# Fitting a nanobody to a charged face of an AfsR/SARP regulator

A surface that mixes charged side chains with small hydrophobic patches poses a chemical problem: a binder must cover the nonpolar carbon while replacing the water it strips from each charge. Such is this site on an AfsR/SARP family transcriptional regulator from Crossiella equi, and the binder is a nanobody. Every structure and binding outcome here comes from computation, not measurement.

Target sequence, possibly a single domain: MAAQVVRVELLGPVRAWRGDTELDLGSARRRAVLAMLAVAPGRAVSREELVAGVWGEEPPAAAESSLYTYVSGLRRVLDPARSRWSAGDVLVTAGAGYALRGEAVDCDVSRFTGLRAEARCLAECGNHRAALAAAVAALDLWRGEALSGLSGPFAEQHRSRLVELRLATHEHQAELLLAL

Starting nanobody: QVQLVETGGGLVQAGGSLRLSCAASGRTFSTYDIAWFRQAPGTEREFVALIVWNGGTNYADSVKGRFVISRDNDKNMAYLQMNSLKSEDTAIYYCGAILYSRGGLGYRAEQYDYWGQGTQVTVSS

In silico complex, binder last:
């Protein structure tokens, strides 16, 4: 039996939900690990990449054991007892690292990217009103500064990328309004 | 506006199966979360199953292992396959749609923007 889908919110404070129950994600570094996995569900992220994303070029000697502890904590929150069967787990070991199973996670960054692509596709097909609706919906996902409260190389770099995408979406919205 | 129409309800013997369909019209279905709720006489509308835009699913404990929700975005359809039906599954089943629920996943009926008219499922013993 597949695990129930978990919602992850990154376009503001970092939060996660199972149904209408908010999950206790713990420390900022644990949340940074979750964010790194959640921006690309289904993609394996190596332990080396996770260490670099959390600590940068000069990780502490205990970085890998700290990472293991963070992942263990995330598993307890994301994978309740009945979903500890390997086929149903949300967070899985994948090669030399970890992944979130794609169908097990609904991430607002993925929705944002999908709605942006939908808006472009609809505009290219001449449906400017539907394209505008998709662009507005994409912007409406935002609840504040992306990855709010997180620091470190991954958070800083990815926040900057998301800000650029948000601005591009505002520009697309303006173009659509002029075309209408 | 999204218009939703449920079909596939009917009378069935306990242990039997039914497949409900929810057809959406007037716009892109692929960006919405879709859920089935049900309401028996004398009760509040209760959550049955949810399928989010990317295909992830959640189920009420009472239907896990017996019901399967699915979607076909190319056809603007969602489905609820109901197996091993019990008399307590008797209810009007509603298809609901929401673009994005606030405060978690869409387990509560008041979160939904669009509803179908409902389809009756009756399970005889």
């Amino acid at each position: 039996m597949a695990a129930q889908v978990v919602r992850v919110e990154l376009l503001g404070p970092v939060r996660a939900w199972r149904g209408d129950t908010e999950l206790d994600l713990g420390s900022a570094r644990r949340r940074a690990v979750l964010a790194m996995l959640a921006v690309a569900p289904g993609r394996a992220v190596s332990r080396e990449e996770l260490v670099a994303g959390v600590w940068g070029e000069e990780p502490p000697a205990a970085a890998e054991s700290s990472l293991y502890t963070y992942v263990s904590g995330l598993r307890r929150v994301l994978d309740p007892a009945r979903s500890r069967w390997s086929a149903g787990d949300v967070l899985v070991t994948a090669g030399a690292g970890y992944a979130l199973r794609g169908e097990a996670v609904d991430c607002d960054v993925s929705r944002f990217t999908g709605l942006r692509a939908e808006a472009r596709c609809l505009a290219e097909c001449g449906n400017h009103r539907a394209a505008l609706a998709a662009a507005v919906a994409a912007l409406d996902l935002w609840r504040g500064e992306a990855l709010s409260g997180l620091s470190g190389p991954f958070a800083e770099q990815h926040r900057s990328r998301l800000v650029e995408l948000r601005l591009a979406t505002h520009e697309h919205q303006a173009e659509l309004l002029l075309a209408l | 506006q999204v218009q939703l129409v449920e079909t596939g309800g009917g009378l069935v013997q306990a242990g039997g199966s039914l497949r409900l369909s929810c057809a959406a019209s007037g716009r892109t279905f692929s960006t919405y979360d879709i859920a089935w709720f049900r309401q028996a006489p004398g009760t509040e509308r209760e959550f049955v199953a949810l399928i989010v835009w990317n295909g992830g699913t959640n189920y009420a404990d009472s239907v896990k292992g017996r019901f399967v929700i699915s979607r076909d975005n190319d056809k603007n359809m969602a489905y609820l396959q109901m197996n091993s039906l019990k008399s307590e599954d008797t209810a009007i089943y509603y298809c609901g749609a929401i673009l994005y629920s606030r405060g978690g996943l869409g387990y509560r009926a008041e979160q939904y923007d669009y509803w179908g008219q409902g389809t009756q499922v009756t399970v005889s013993s």

Numbering is sequential along each chain, with no antibody scheme applied. The site spans target strands bearing Arg7, Glu9 and Asp106, helices bearing Arg111, Leu115 and Leu141, and neighbouring loops. Each design is made from, and compared with, the working design, meaning the best so far.

## 1. S101P

Binder Ser101, in CDR3, hydrogen-bonds to target Arg7 through both side chain and backbone. With proline there, predicted affinity is much lower, and the starting nanobody remains the working design. No reliable pose emerges. Proline lacks the hydroxyl and restricts the backbone, either of which could upset the approach to Arg7.

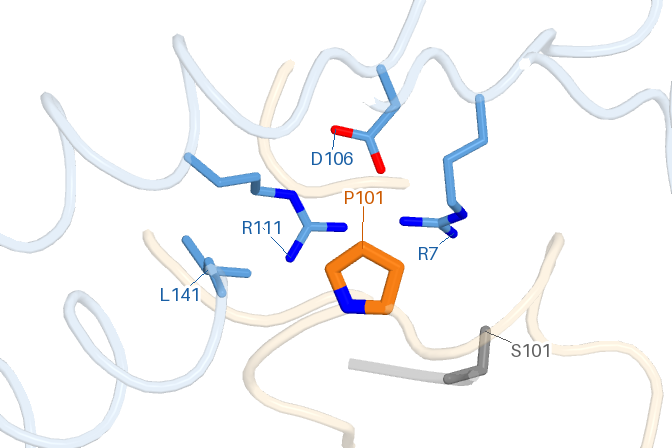
S101P beside target Arg7, Asp106, Arg111 and Leu141, with the old side chain gray, the new one orange and target residues blue. In every panel, a dashed line is a polar contact in that particular model; the discussion ignores those that don't recur across predictions.

## 2. N58I

In CDR2, Asn58 rests against target Gln4 and Val5 and hydrogen-bonds to the Val5 backbone. Predicted affinity is lower, so the replacement is dropped. The pose is uncertain, but isoleucine cannot make that bond, and its branched shape may fit poorly here.

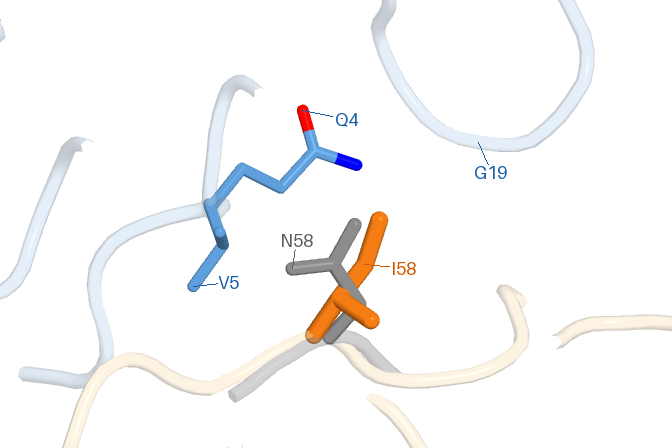
N58I with target Gln4, Val5 and Gly19.

## 3. G56Q

Gly56 of CDR2 only grazes target Val5 and Glu103. Glutamine gives a far lower predicted affinity and is not kept. The model finds no convincing placement; perhaps there is no room for a side chain, or the turn needs glycine's backbone freedom.

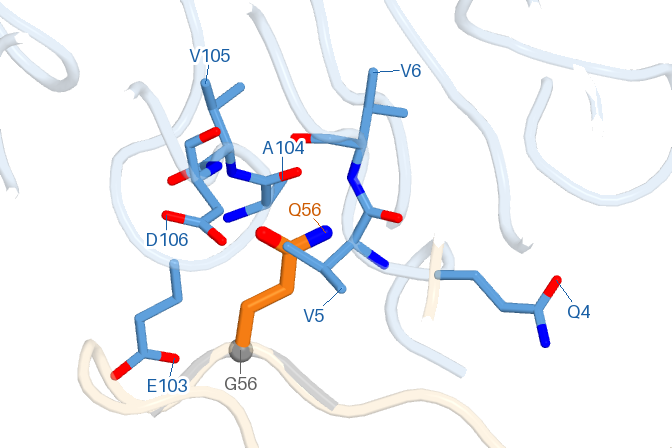
G56Q laid onto the earlier pose, near target Val5, Glu103 and Asp106.

## 4. N58G + L99M + G103T

Asn58 holds target Gln4 and Val5. In CDR3, Leu99 bonds through its backbone to target Arg111, and Gly103 brushes target Trp17 and Asp20. The combination is lower in predicted affinity and is set aside. With no dependable pose, lost contacts at 58 cannot be separated from altered loop shape at 99 or 103.

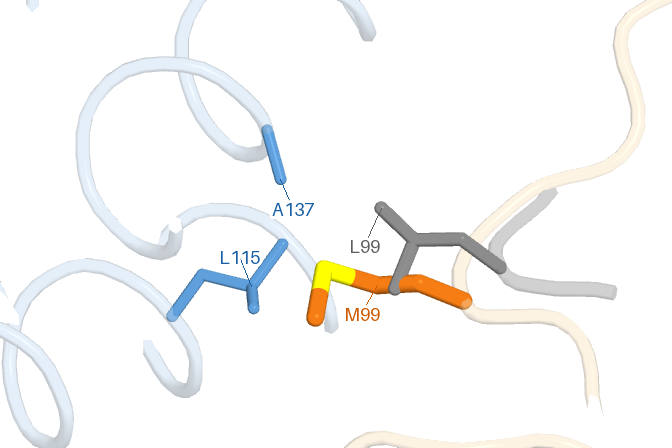
L99M near target Leu115 and Ala137.

## 5. D33E

Asp33, in CDR1, forms salt bridges with target Arg7 and Arg111 while lying near the like charge of target Asp106. Predicted affinity is essentially unchanged, and aspartate stays. Glutamate keeps both bridges and the same acidic neighbour. The long, flexible arginines can presumably accommodate an extra methylene.

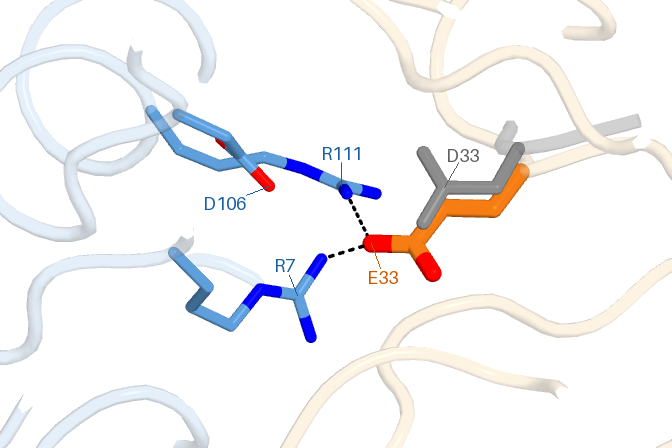
D33E among target Arg7, Asp106 and Arg111.

## 6. T31N + W53N + Y100F

Thr31 of CDR1 leans on target Leu115 and Glu118. Trp53 of CDR2 covers target Ser110 and Arg111 and hydrogen-bonds to Asp106. Tyr100 of CDR3 sits against target Arg7, Arg111 and Leu141, with a hydrogen bond to Glu9. Predicted affinity is higher, and this becomes the working design.

Asn31 still touches Leu115 and now hydrogen-bonds to Glu118 and, through its backbone, Arg111. Asn53 also bonds to Arg111. Phe100 gives up the Glu9 bond but adds contact with target Asp108. Small amides plausibly suit this charged helix, though no single replacement can take the credit.

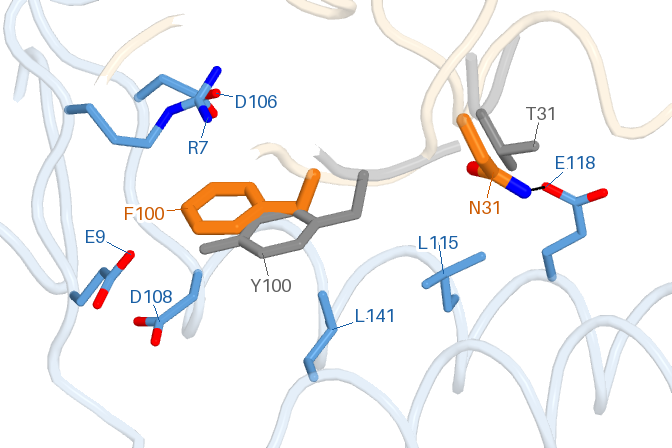
Y100F and T31N with target Arg7, Glu9, Asp108, Leu115, Glu118 and Leu141.

## 7. T57D + L99F + G104D

Thr57 of CDR2 lightly touches target Gln4 and Val5, Leu99 keeps its backbone bond to target Arg111, and Gly104 of CDR3 skims target Arg7, Trp17 and Gly19. Together the replacements leave predicted affinity far lower, and none is retained. No clear pose results. Added negative charge, a bulky ring or the loss of a flexible glycine could each be responsible.

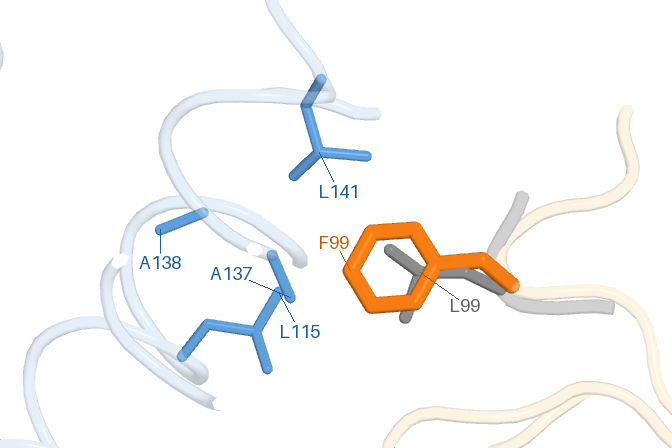
L99F laid onto the earlier pose, beside target Leu115, Ala137, Ala138 and Leu141.

## 8. N53R + F100Y + R102F

Asn53 bonds to target Arg111, and Phe100 lies among target Arg7, Asp108, Arg111 and Leu141. Arg102, in CDR3, bonds to the target's Leu141 backbone and rests against Arg143 despite their shared charge. Much lower predicted affinity rules out this set, which cannot be placed reliably. Since the starting nanobody accommodates Tyr100, likelier causes are a new positive charge facing Arg111 or the removal of Arg102.

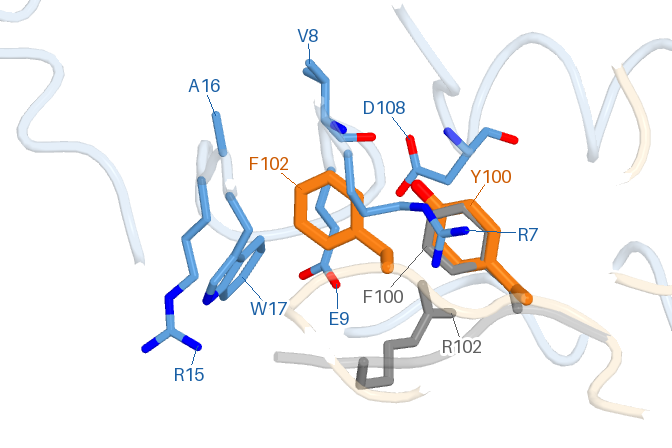
F100Y and R102F laid onto the earlier pose, with target Arg7, Glu9, Trp17 and Asp108.

## 9. R102Q + L105W + Y107H

All three lie in CDR3. Arg102 meets target Leu141 and Arg143; Leu105 covers target Val5 and pairs backbones with Gly19; Tyr107 contacts target Gly19 and Asp20 and bonds to Gln4. Predicted affinity is sharply lower, so the working design stands. The pose is unresolved. Glutamine lacks arginine's reach and charge, and tryptophan may crowd Gly19, but these effects are confounded.

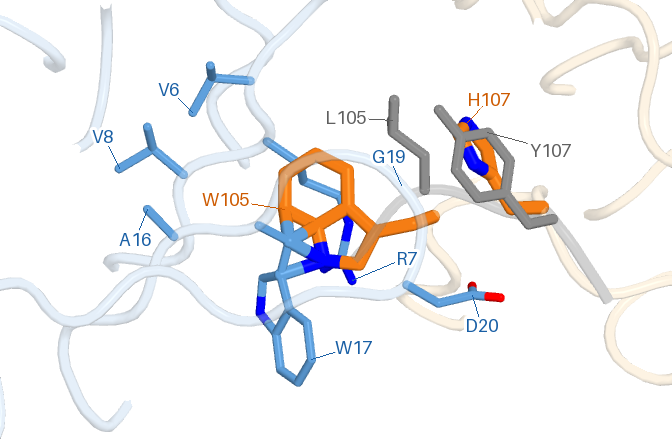
L105W and Y107H near target Arg7, Trp17, Gly19 and Asp20.

## 10. S30R + V52I + G103S

Ser30 of CDR1 has no persistent target contact, Val52 of CDR2 touches target Val5, and Gly103 grazes target Glu9, Trp17 and Asp20. This design is far lower in predicted affinity and is discarded. Arg30 just reaches target Glu118, Ile52 adds contact with target Asp106, and Ser103 rests on Trp17. These contacts do not explain the loss.

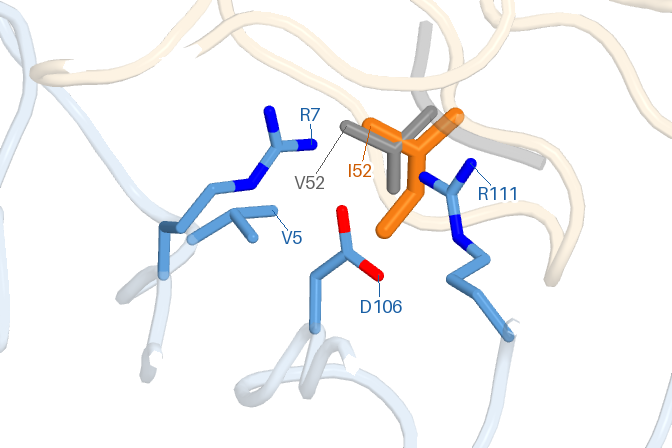
V52I with target Val5, Arg7, Asp106 and Arg111.

## 11. N53W

Asn53 lies against target Arg111 and hydrogen-bonds to it. Restoring the original tryptophan makes predicted affinity much lower, so asparagine stays. The variant has no trustworthy pose. Tryptophan is accommodated in the starting nanobody, so the preference for a small amide probably depends on having Asn31 or Phe100 present.

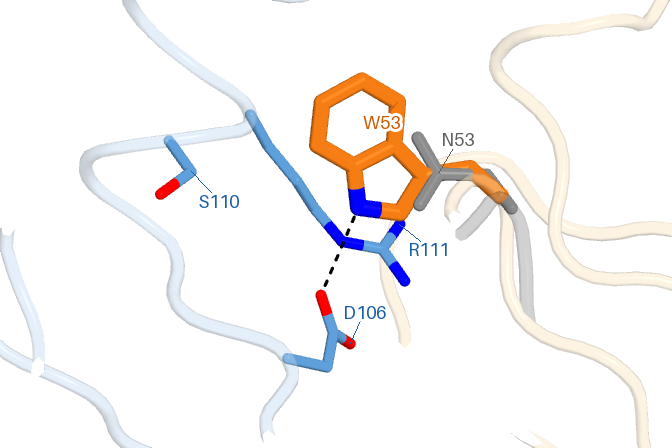
N53W beside target Asp106, Ser110 and Arg111.

## 12. Y107T

Tyr107 contacts target Gly19 and Asp20 and hydrogen-bonds to Gln4. Predicted affinity holds about level, and tyrosine is retained. Thr107 touches only Asp20, while binder Asn58 picks up a bond to Gln4. The ring appears dispensable at this edge of the site.

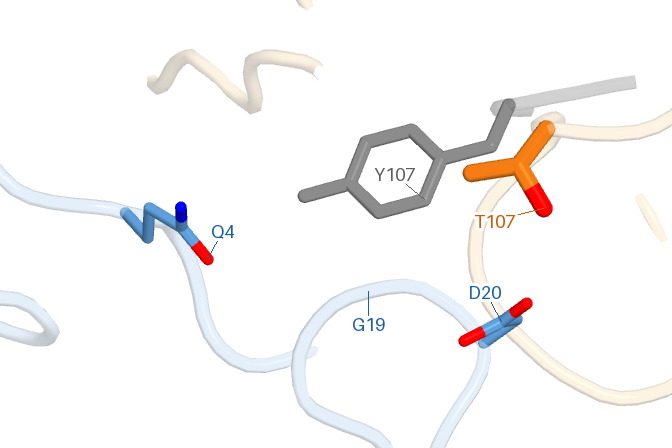
Y107T with target Gln4, Gly19 and Asp20.

## 13. F100W

Phe100 sits against target Arg7, Asp108, Arg111 and Leu141. With tryptophan, predicted affinity is far higher, making this the working design.

Trp100 keeps those neighbours, extends to target Glu9, Asp106 and Cys107, and hydrogen-bonds to Glu9. The indole seems to answer both demands of the site: its broad face covers leucine and the arginine stems, while its NH can serve a carboxylate. The gain comes despite losing the bond from binder Tyr107 to Gln4 and the one from the Ser101 backbone to Arg7.

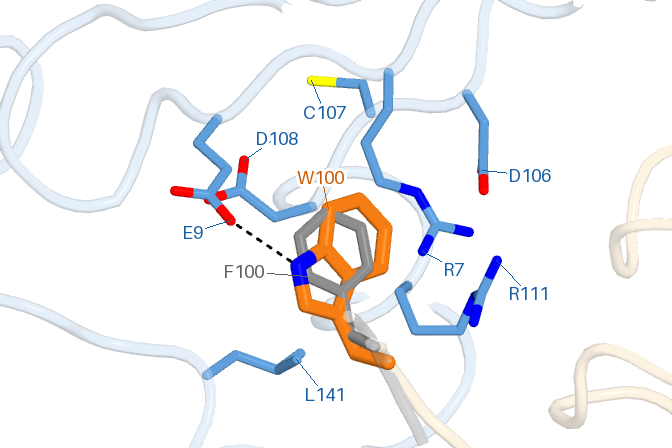
F100W among target Arg7, Glu9, Asp106, Cys107, Asp108, Arg111 and Leu141.

## 14. L99I

Leu99 engages the target only through its backbone bond to Arg111. Isoleucine yields higher predicted affinity and joins the working design. It preserves that bond and adds contact with target Leu115, while binder Asn31 gains a bond to the target's Gly114 backbone. Branching nearer the main chain probably sets nonpolar carbon more snugly against the helix.

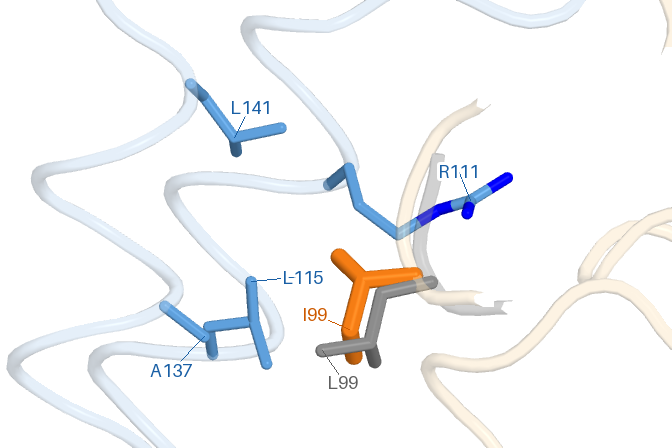
L99I with target Arg111, Leu115, Ala137 and Leu141.

## 15. R102T

By now Arg102 forms a salt bridge with target Glu9, bonds to the backbones of target Asp140 and Leu141, and lies against Arg143. Predicted affinity is much lower with threonine, which is rejected. No firm pose is found. A short, neutral side chain presumably cannot span these partners.

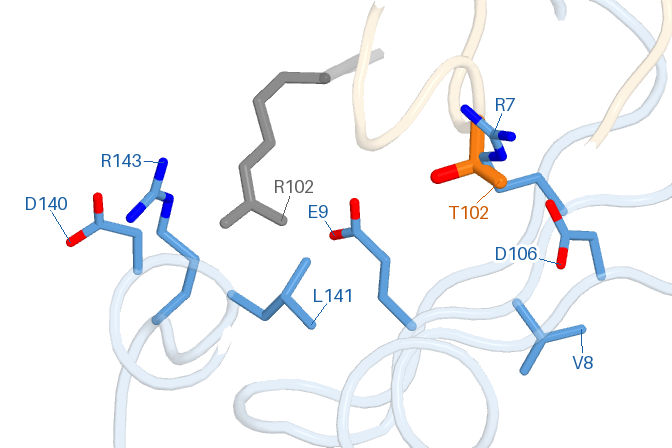
R102T laid onto the earlier pose, near target Glu9, Asp140, Leu141 and Arg143.

## 16. R102E

Glutamate reverses the charge of Arg102, which bridges target Glu9 and the Asp140 and Leu141 backbones but also neighbours positive Arg143. The result is a far lower predicted affinity, and arginine stays. The nanobody adopts a different pose, with Glu102 touching target Ala40 and pairing with Arg161. At the original site, glutamate would likely repel Glu9 and could donate no side-chain bonds to the backbone carbonyls.

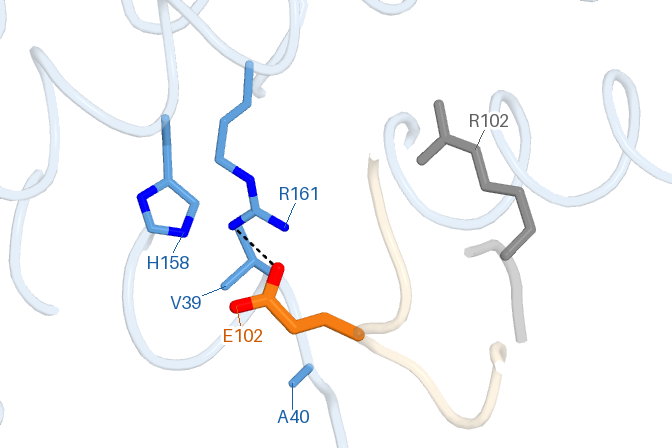
R102E with the old binder laid onto the new pose, near target Val39, Ala40, His158 and Arg161.

## 17. R102P + L105P + Y107W

Arg102 holds its network around target Glu9, Leu105 covers target Val5 and pairs backbones with Gly19, and Tyr107 touches target Gly19 and Asp20. Predicted affinity is far lower, leaving the working design unchanged. The placement is uncertain. Losing Arg102 could suffice, and two prolines may also distort CDR3.

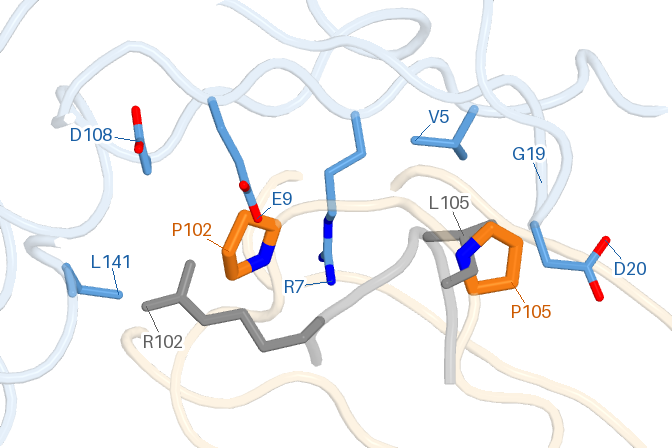
R102P and L105P laid onto the earlier pose, with target Val5, Glu9, Gly19 and Leu141.

## 18. S101T

Ser101 hydrogen-bonds to target Arg7 through its side chain. Threonine leaves predicted affinity about the same, so serine remains. Thr101 makes the same bond, suggesting that the hydroxyl is the useful feature and an extra methyl matters little.

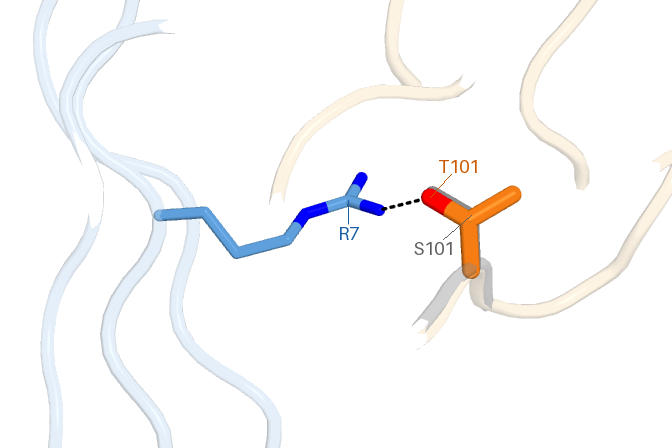
S101T beside target Arg7.

## What this target wants

The best overall is design 14, carrying T31N + W53N + L99I + Y100W. Its modelled interface is confident, and its predicted affinity is far higher than the starting nanobody's.

Final nanobody: QVQLVETGGGLVQAGGSLRLSCAASGRTFSNYDIAWFRQAPGTEREFVALIVNNGGTNYADSVKGRFVISRDNDKNMAYLQMNSLKSEDTAIYYCGAIIWSRGGLGYRAEQYDYWGQGTQVTVSS

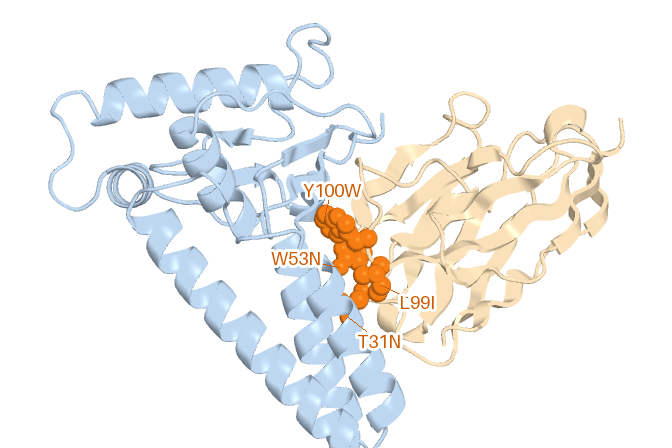
The whole final complex, with the target pale blue, the binder pale orange and side chains that differ from the start as orange spheres.

The predictions favor an interface centred on CDR3. Binder position 100 wants a large aromatic that can donate a hydrogen bond, with tryptophan covering target Arg7, Arg111 and Leu141 while satisfying Glu9. Position 99 favors isoleucine against target Leu115, and 101 a small hydroxyl for Arg7. Position 102 wants arginine, reaching target Glu9 and the Asp140 and Leu141 backbones; every design that removes it has much lower predicted affinity.

Around this core, either acid serves at binder position 33 to pair with target Arg7 and Arg111. Asparagine is favored at 53 in the improved background. Asn31 bonds to target Gly114 and Glu118, and Leu105 covers target Val5, though neither is tested alone. Position 107 tolerates a smaller side chain.

The predictions argue against proline at 101, glutamine in place of Gly56, isoleucine at 58 and a return to tryptophan at 53. Designs replacing Gly103 or Gly104 also fare poorly, but always alongside other replacements, so caution there is tentative.